# A minibinder against the MGS-like domain of PurH

The target was the MGS-like domain of the bifunctional purine biosynthesis protein PurH from Clostridium acetobutylicum.

Target sequence: MIKRALISVFNKNGILKLAKFLNEKGVEILSTGGTYKHLKENGIPVIEVSEVTGFDEILDGRVKTLHPKIHGGILAIRDNKEHMDTIKNKGITPIDMVVVNLYPFFDKVKENISFEEKVEFIDIGGPTMIRAAAKNFQDVVVLT

Starting binder sequence: MSFLERVRRLAREPDPIARFAEAVESLSGVDDASLETLLRALAAASVPEDASEEEARRIVRRRLRLLADLFERPR

Computed backbone of the complex, before any changes:
């Protein structure tokens, strides 16, 4: 069953319709950063990742989703009792859908911006969540 | 076109978030065959390029079941 989705997207095309549908179906939505703000400002019920992890975003947003409560929710094999008992005991809720699109870094590095600004467009959290969801493909729907 | 070739083509289709939004609109006015096609495309998204036919079928079937349950779920 899809009960919780994590949404973190650069390109927001279609995201409000997707998020509204998920909420109407009773799916809890996690998000962070600009995506969280966008969903919230448009009236979509959304939980900030920091509320789930209990760990504030740090290092100017470089560390937001790199947390066991996020990755444990993605990686737990739902048919494995030991995995499911472990995440339950750790207060980790399954994440059944991951909606992440990758920032178009190569297009952005062609702009007339500083080297420091270009480095900040290198996304780590998004690709790592995609890899985790792909690893647990039988239990997690991935939209990229 | 074989199943595996079809799955690989669908997995490479761009913008699965927009395709999800399109599937949501299908609930209100498009026939069931069009919705099934959209849900199969979503289920095929991110299937590994090197998956065997048996692996690809298992992945798509499981994802399609999750998506169908979501779309059939009462509000």
């Amino acid at each position: 069953m899809i009960k919780r989705a994590l949404i973190s997207v650069f390109n927001k095309n279609g995201i409000l319709k997707l998020a509204k549908f998920l909420n109407e179906k009773g799916v809890e939505i996690l998000s962070t950063g600009g995506t969280y703000k966008h969903l919230k400002e448009n009236g979509i019920p959304v939980i900030e990742v920091s509320e789930v992890t209990g760990f504030d975003e740090i290092l100017d947003g470089r560390v937001k989703t790199l947390h066991p409560k996020i990755h444990g929710g993605i990686l737990a094999i739902r048919d494995n009792k030991e995995h499911m008992d472990t995440i339950k005991n750790k207060g980790i809720t399954p994440i059944d859908m991951v909606v992440v699109n990758l920032y178009p870094f190569f297009d952005k590095v062609k702009e007339n911006i500083s080297f420091e600004e270009k480095v900040e467009f290198i996304d780590i959290g998004g690709p790592t969540m995609i890899r985790a969801a792909a690893k647990n493909f039988q239990d997690v729907v991935v939209l990229t | 076109m074989s199943f595996l070739e079809r799955v690989r083509r669908l997995a490479r289709e761009p913008d699965p978030i927009a395709r999800f939004a399109e599937a949501v609109e299908s609930l209100s006015g498009v026939d069931d065959a069009s919705l099934e096609t959209l849900l199969r495309a979503l289920a095929a998204a991110s299937v590994p390029e090197d998956a065997s036919e048996e692996e690809a079928r298992r992945i798509v079937r499981r994802r399609l079941r999750l998506l169908a349950d979501l779309f059939e779920r009462p509000r």

Every structure and binding outcome here was computed, and none was measured.

## The binder's two contact helices

The first variant changed the binder from P to A at position 16, L to F at position 27 and L to I at position 66. Its predicted affinity was far lower than that of the starting design. Binder P16 had rested against target L143 and T144, L27 against target F21, and L66 against target M1, I2 and V141. No reliable pose emerged afterward. The larger ring at 27 or the earlier branch at 66 may have disturbed the packing.

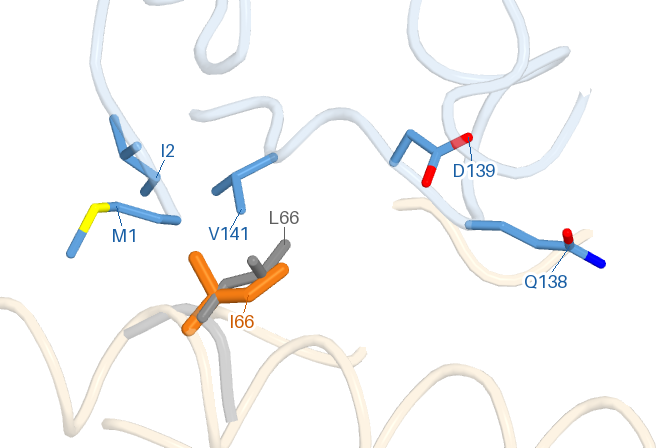
L to I at binder position 66, with the old side chain in gray, the new one in orange, and target residues including M1, I2 and V141 in blue. Each close-up shows one of several predicted models, with close polar atoms joined by dashes; the description keeps to bonds found in a majority of the models.

Next came I to L at position 17 with R to Y at position 75, a pair predicted to destabilize the complex severely. Binder I17 had fitted against target G14, I15 and V99, while R75 had formed a salt bridge with target E24. Tyrosine could not supply that charge, and leucine offered a different shape. Either might explain why the binder could no longer be placed with confidence.

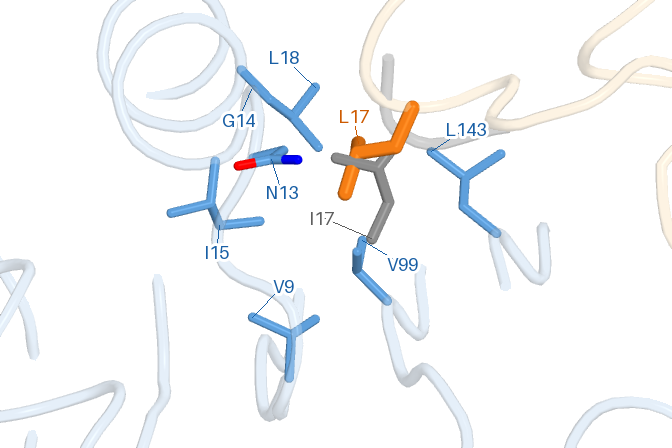
I to L at binder position 17, near target G14, I15 and V99.

A variant combining I to S at position 17, A to G at position 18 and L to V at position 70 came out far behind in the prediction. Binder L70 had nestled among target I2, F21, L22 and K25, whereas A18 had only grazed target N13. The new pose was uncertain. Shrinking both I17 and L70 plausibly removed nonpolar packing, and glycine may have loosened helix 2.

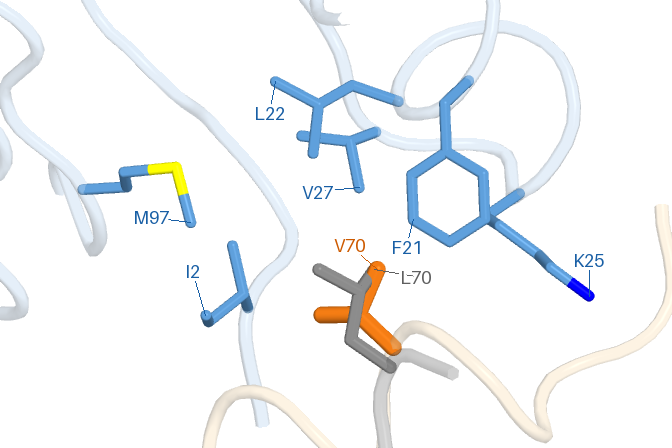
L to V at binder position 70, among target I2, F21, L22 and K25.

With S to D at position 46, R to S at position 62 and R to A at position 73, the design was far inferior by the score. Binder R62 had paired with target D139 and hydrogen-bonded to the backbone of target Q138, and R73 had reached the backbone of target I2 and K25. Binder S46 had merely brushed the target. Losing both long polar side chains seemed the likeliest reason that no dependable complex appeared. The starting design remained the running best.

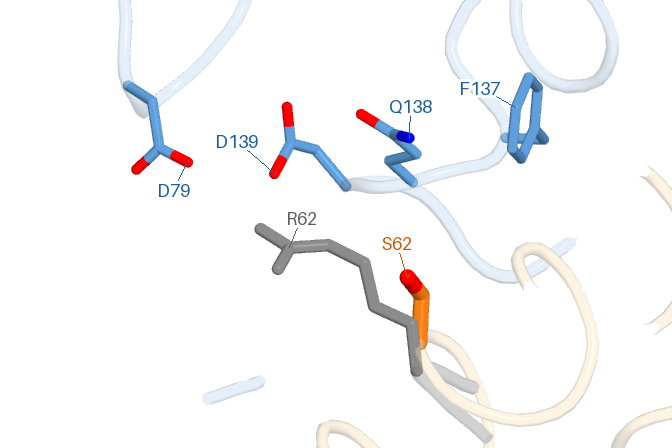
R to S at binder position 62, near target D79, Q138 and D139.

## Helix 2 and the surface around target K17

A single mutation, A to V at position 21, was predicted to stabilize the complex and entered the running best. Alanine had touched target K17, and valine kept that contact while also reaching target G14. The gain belonged to this mutation alone, probably because the larger side chain filled space beside the target's glycine.

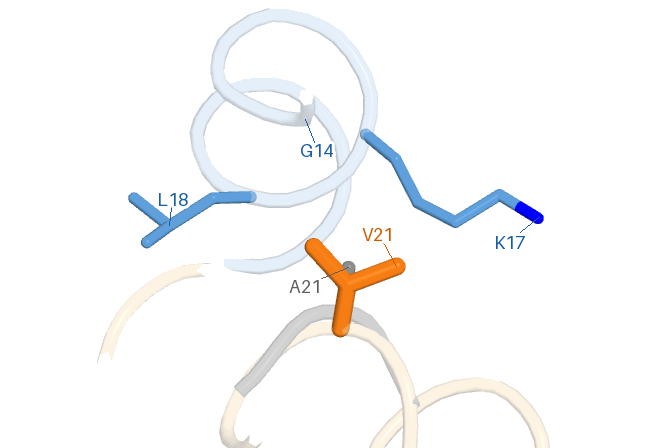
A to V at binder position 21, beside target G14, K17 and L18.

The following variant carried E to Y at position 25, F to Q at position 71 and R to K at position 75. Predicted affinity was much lower, and no convincing pose was found. Binder E25 had formed a salt bridge with target K17, and F71 had lain against target F21, so both a charge pair and an aromatic contact were presumably lost. Binder R75 had hardly touched target E24 in the running best, which made lysine a less obvious cause.

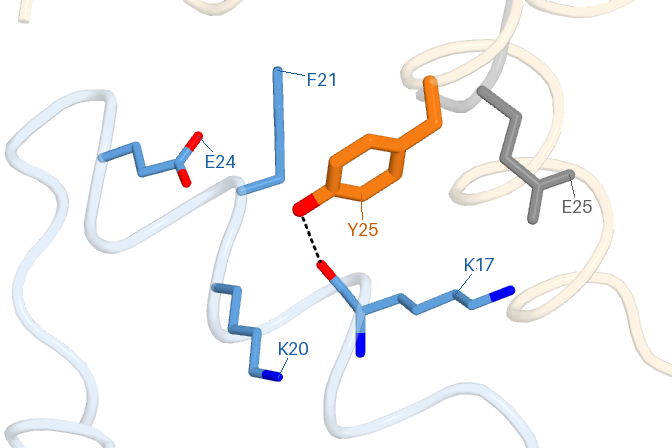
E to Y at binder position 25, near target K17, K20, F21 and E24.

Pairing P to A at position 16 with E to D at position 25 put the design ahead in the prediction, and both mutations were kept. Binder A16 still touched target L143 and T144 and added a backbone-to-backbone hydrogen bond with T144. Alanine, unlike proline, had a backbone NH to donate, which may have allowed that bond. The shorter D25 retained the salt bridge to target K17 but no longer packed against it. Neither mutation was tested alone.

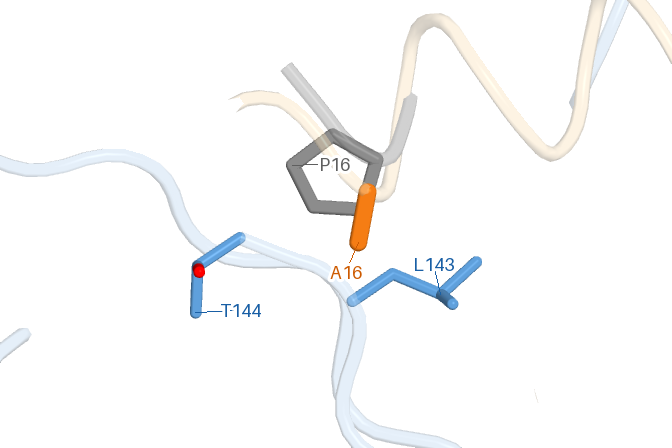
P to A at binder position 16, beside target L143 and T144.

Changing E to R at position 13 and R to L at position 19 left predicted affinity essentially unchanged. Neither position made lasting contact with the target before or after, consistent with their tolerating such different chemistry. The mutations were not carried forward.

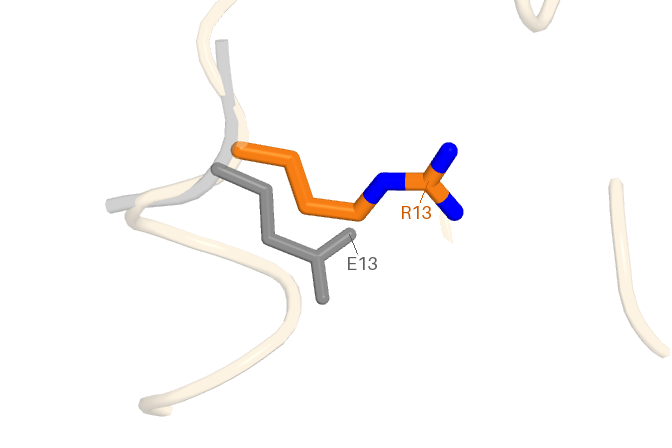
E to R at binder position 13, with no target residue near enough to draw.

The next variant brought S to T at position 2, V to N at position 21 and L to M at position 66. It was superior by the score and became the running best. Binder N21 stayed against target K17 and hydrogen-bonded to the backbone of target G14 and L18, which valine's side chain could not do. The flexible M66 kept target I2 and V141 as neighbours while trading M1 for D139. Binder I17 also gained contact with target G14, and T2 had no steady partner. The new hydrogen bonds or the repacking could have accounted for the gain.

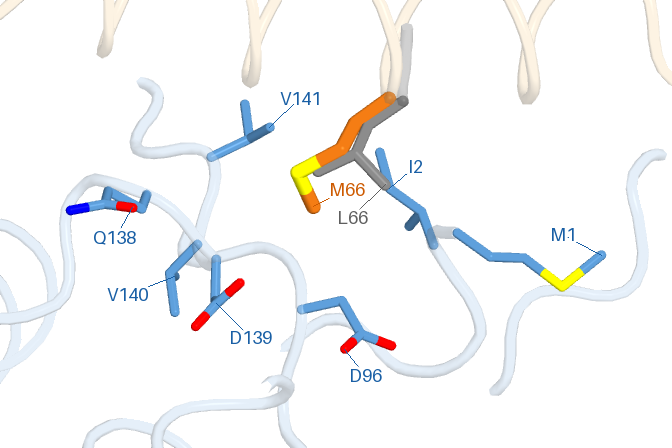
L to M at binder position 66, near target M1, I2, D139 and V141.

## Helix 4 and the binder's tail

Together, A to P at position 16, I to L at position 59 and L to F at position 70 were predicted to destabilize the complex greatly. Binder A16 had supplied the backbone bond to target T144, I59 had leaned on target F137, and L70 had occupied the patch around target F21 and L22. The variant had no trustworthy pose, but proline may have cost the hydrogen bond, and phenylalanine may have crowded a site suited to leucine.

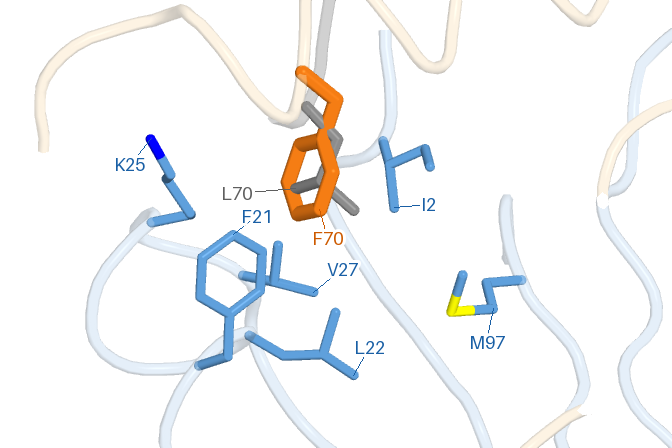
L to F at binder position 70, among target I2, F21, L22 and K25.

A variant with D to R at position 32 and E to N at position 72 came out level in the prediction and was set aside. Neither the old nor the new residues engaged the target steadily, so the shift toward positive charge apparently mattered little.

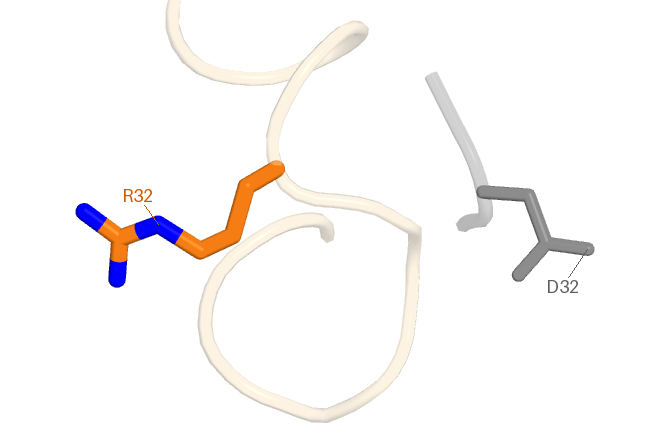
D to R at binder position 32, with no target residue within drawing range.

After V to Y at position 24 and R to L at position 73, predicted affinity was far lower. Binder V24 had sat against target K17 and F21, where tyrosine may have been too bulky. Leucine at 73 could not reproduce arginine's side-chain hydrogen bonds to the backbone of target I2 and K25. With the binder's placement now uncertain, both explanations remained open.

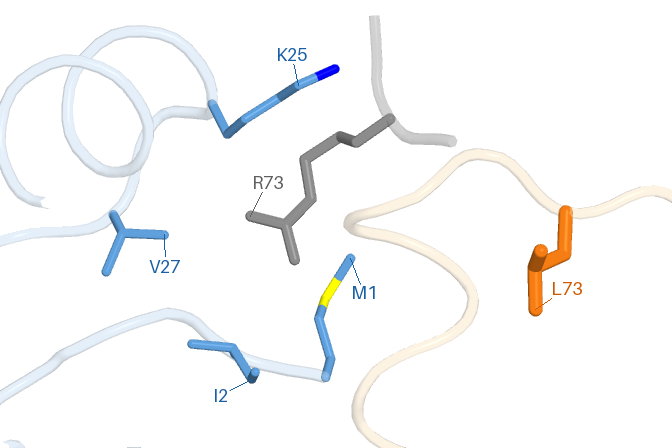
R to L at binder position 73, near target M1, I2, K25 and V27.

Another variant combined I to L at position 17, R to A at position 62 and F to M at position 71. It was markedly inferior by the score and lacked a reliable pose. In the running best, I17 had contacted target G14, L18 and V99, R62 had bridged target D79 and D139, and F71 had met target F21. Alanine removed the charge needed for those salt bridges, a plausible cost, although the reshaped nonpolar side chains could also have contributed.

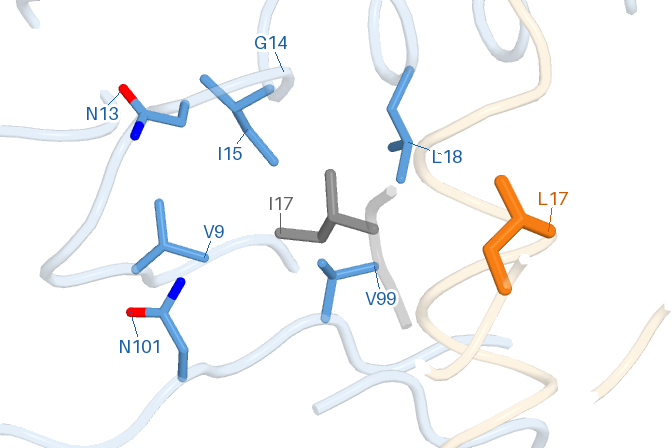
I to L at binder position 17, near target G14, L18 and V99.

## The binder's loops and helix 2

Mutating A to S at position 45 and E to N at position 72 made no appreciable difference to predicted affinity, and neither was retained. Serine skimmed target V142 just as alanine had, and binder position 72 again had no lasting partner.

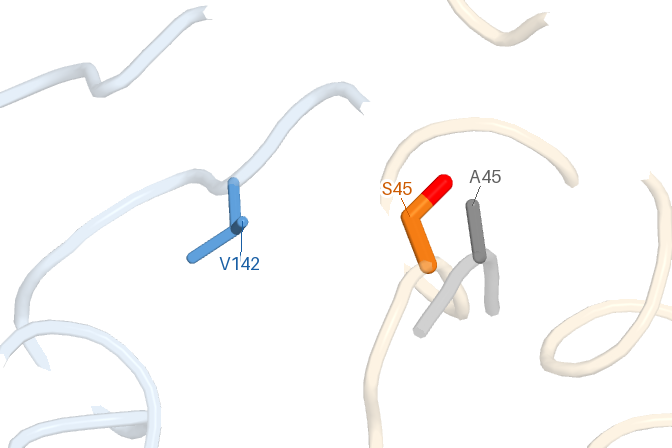
A to S at binder position 45, beside target V142.

The combination of S to E at position 28, V to G at position 30 and D to R at position 32 came out ahead in the prediction and became the running best. None of these positions touched the target consistently before or after, so the contacts did not explain the gain.

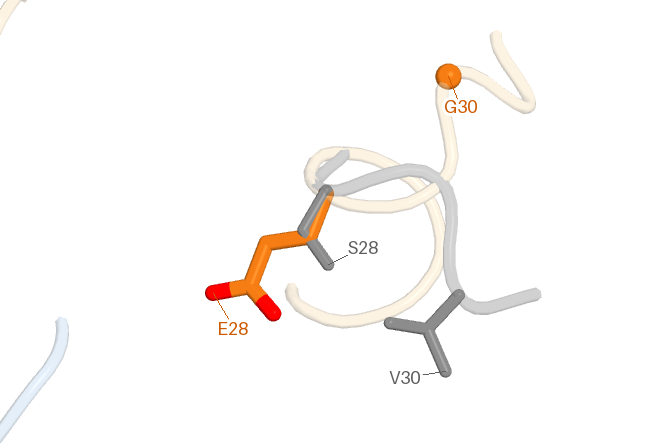
S to E at binder position 28 and V to G at position 30, with no target residue close enough to show.

With I to V at position 17 and R to G at position 40, the design was about equal by the score, and the running best stood. Binder V17 kept target G14 and L18 as partners but exchanged V99 for I15, while position 40 stayed out of steady contact. Elsewhere, binder S46 met target V142, I59 met target Q138, and R63 hydrogen-bonded to the backbone of target V140, with no net predicted benefit. Valine may have been tolerated because it shared isoleucine's branch next to the backbone.

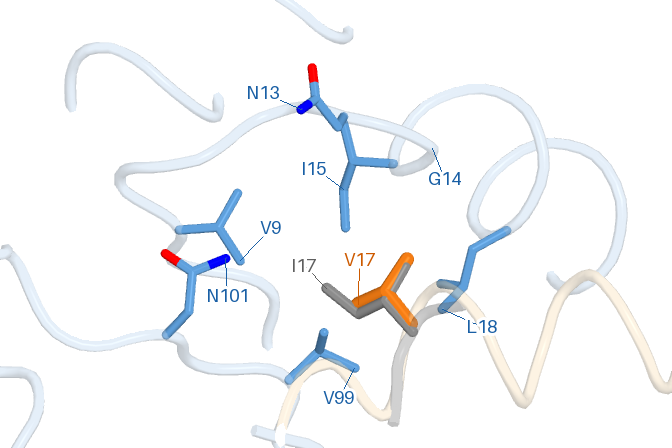
I to V at binder position 17, near target G14, I15, L18 and V99.

## The interface as a whole

The best design overall carried T2, A16, N21, D25, E28, G30, R32 and M66 in place of the starting residues. Its predicted affinity was far higher than at the start, and its interface was modelled with confidence.

Final binder sequence: MTFLERVRRLAREPDAIARFNEAVDSLEGGDRASLETLLRALAAASVPEDASEEEARRIVRRRLRMLADLFERPR

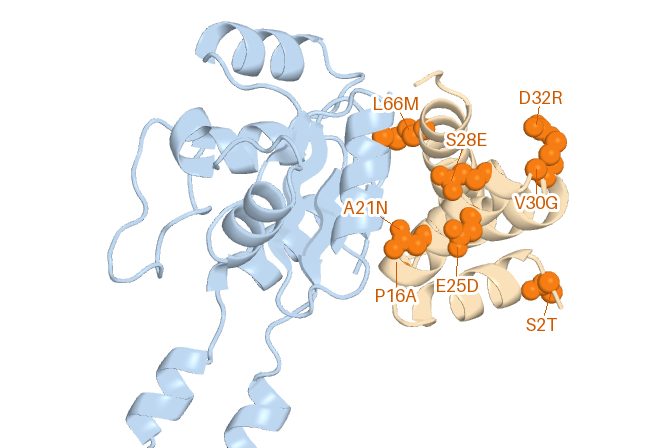
The whole final complex, with the target in pale blue, the binder in pale orange and side chains that differ from the start as orange spheres.

The predictions favored a nonpolar core spread over two binder helices. On helix 2, I17, F20, V24 and L27 covered the surface around target L18, F21, V99 and L143. On helix 4, M66, L67, L70 and F71 covered target I2, F21, L22 and V141. Isoleucine or valine suited position 17, and leucine appeared to suit 70.

Around that core, they favored a free backbone NH at binder position 16, a side chain able to reach target G14 at 21, and an acid at 25 facing target K17. They also favored arginines at 62, for target D79 and D139, and at 73, for the backbone of target I2 and K25.

The changes to avoid were leucine or serine at 17, a smaller or larger residue at 70, aromatic bulk at 24 or 27, and loss of the acid at 25, the ring at 71 or either of those arginines. Each appeared only alongside other mutations, so these cautions rested on the predicted behavior of combinations.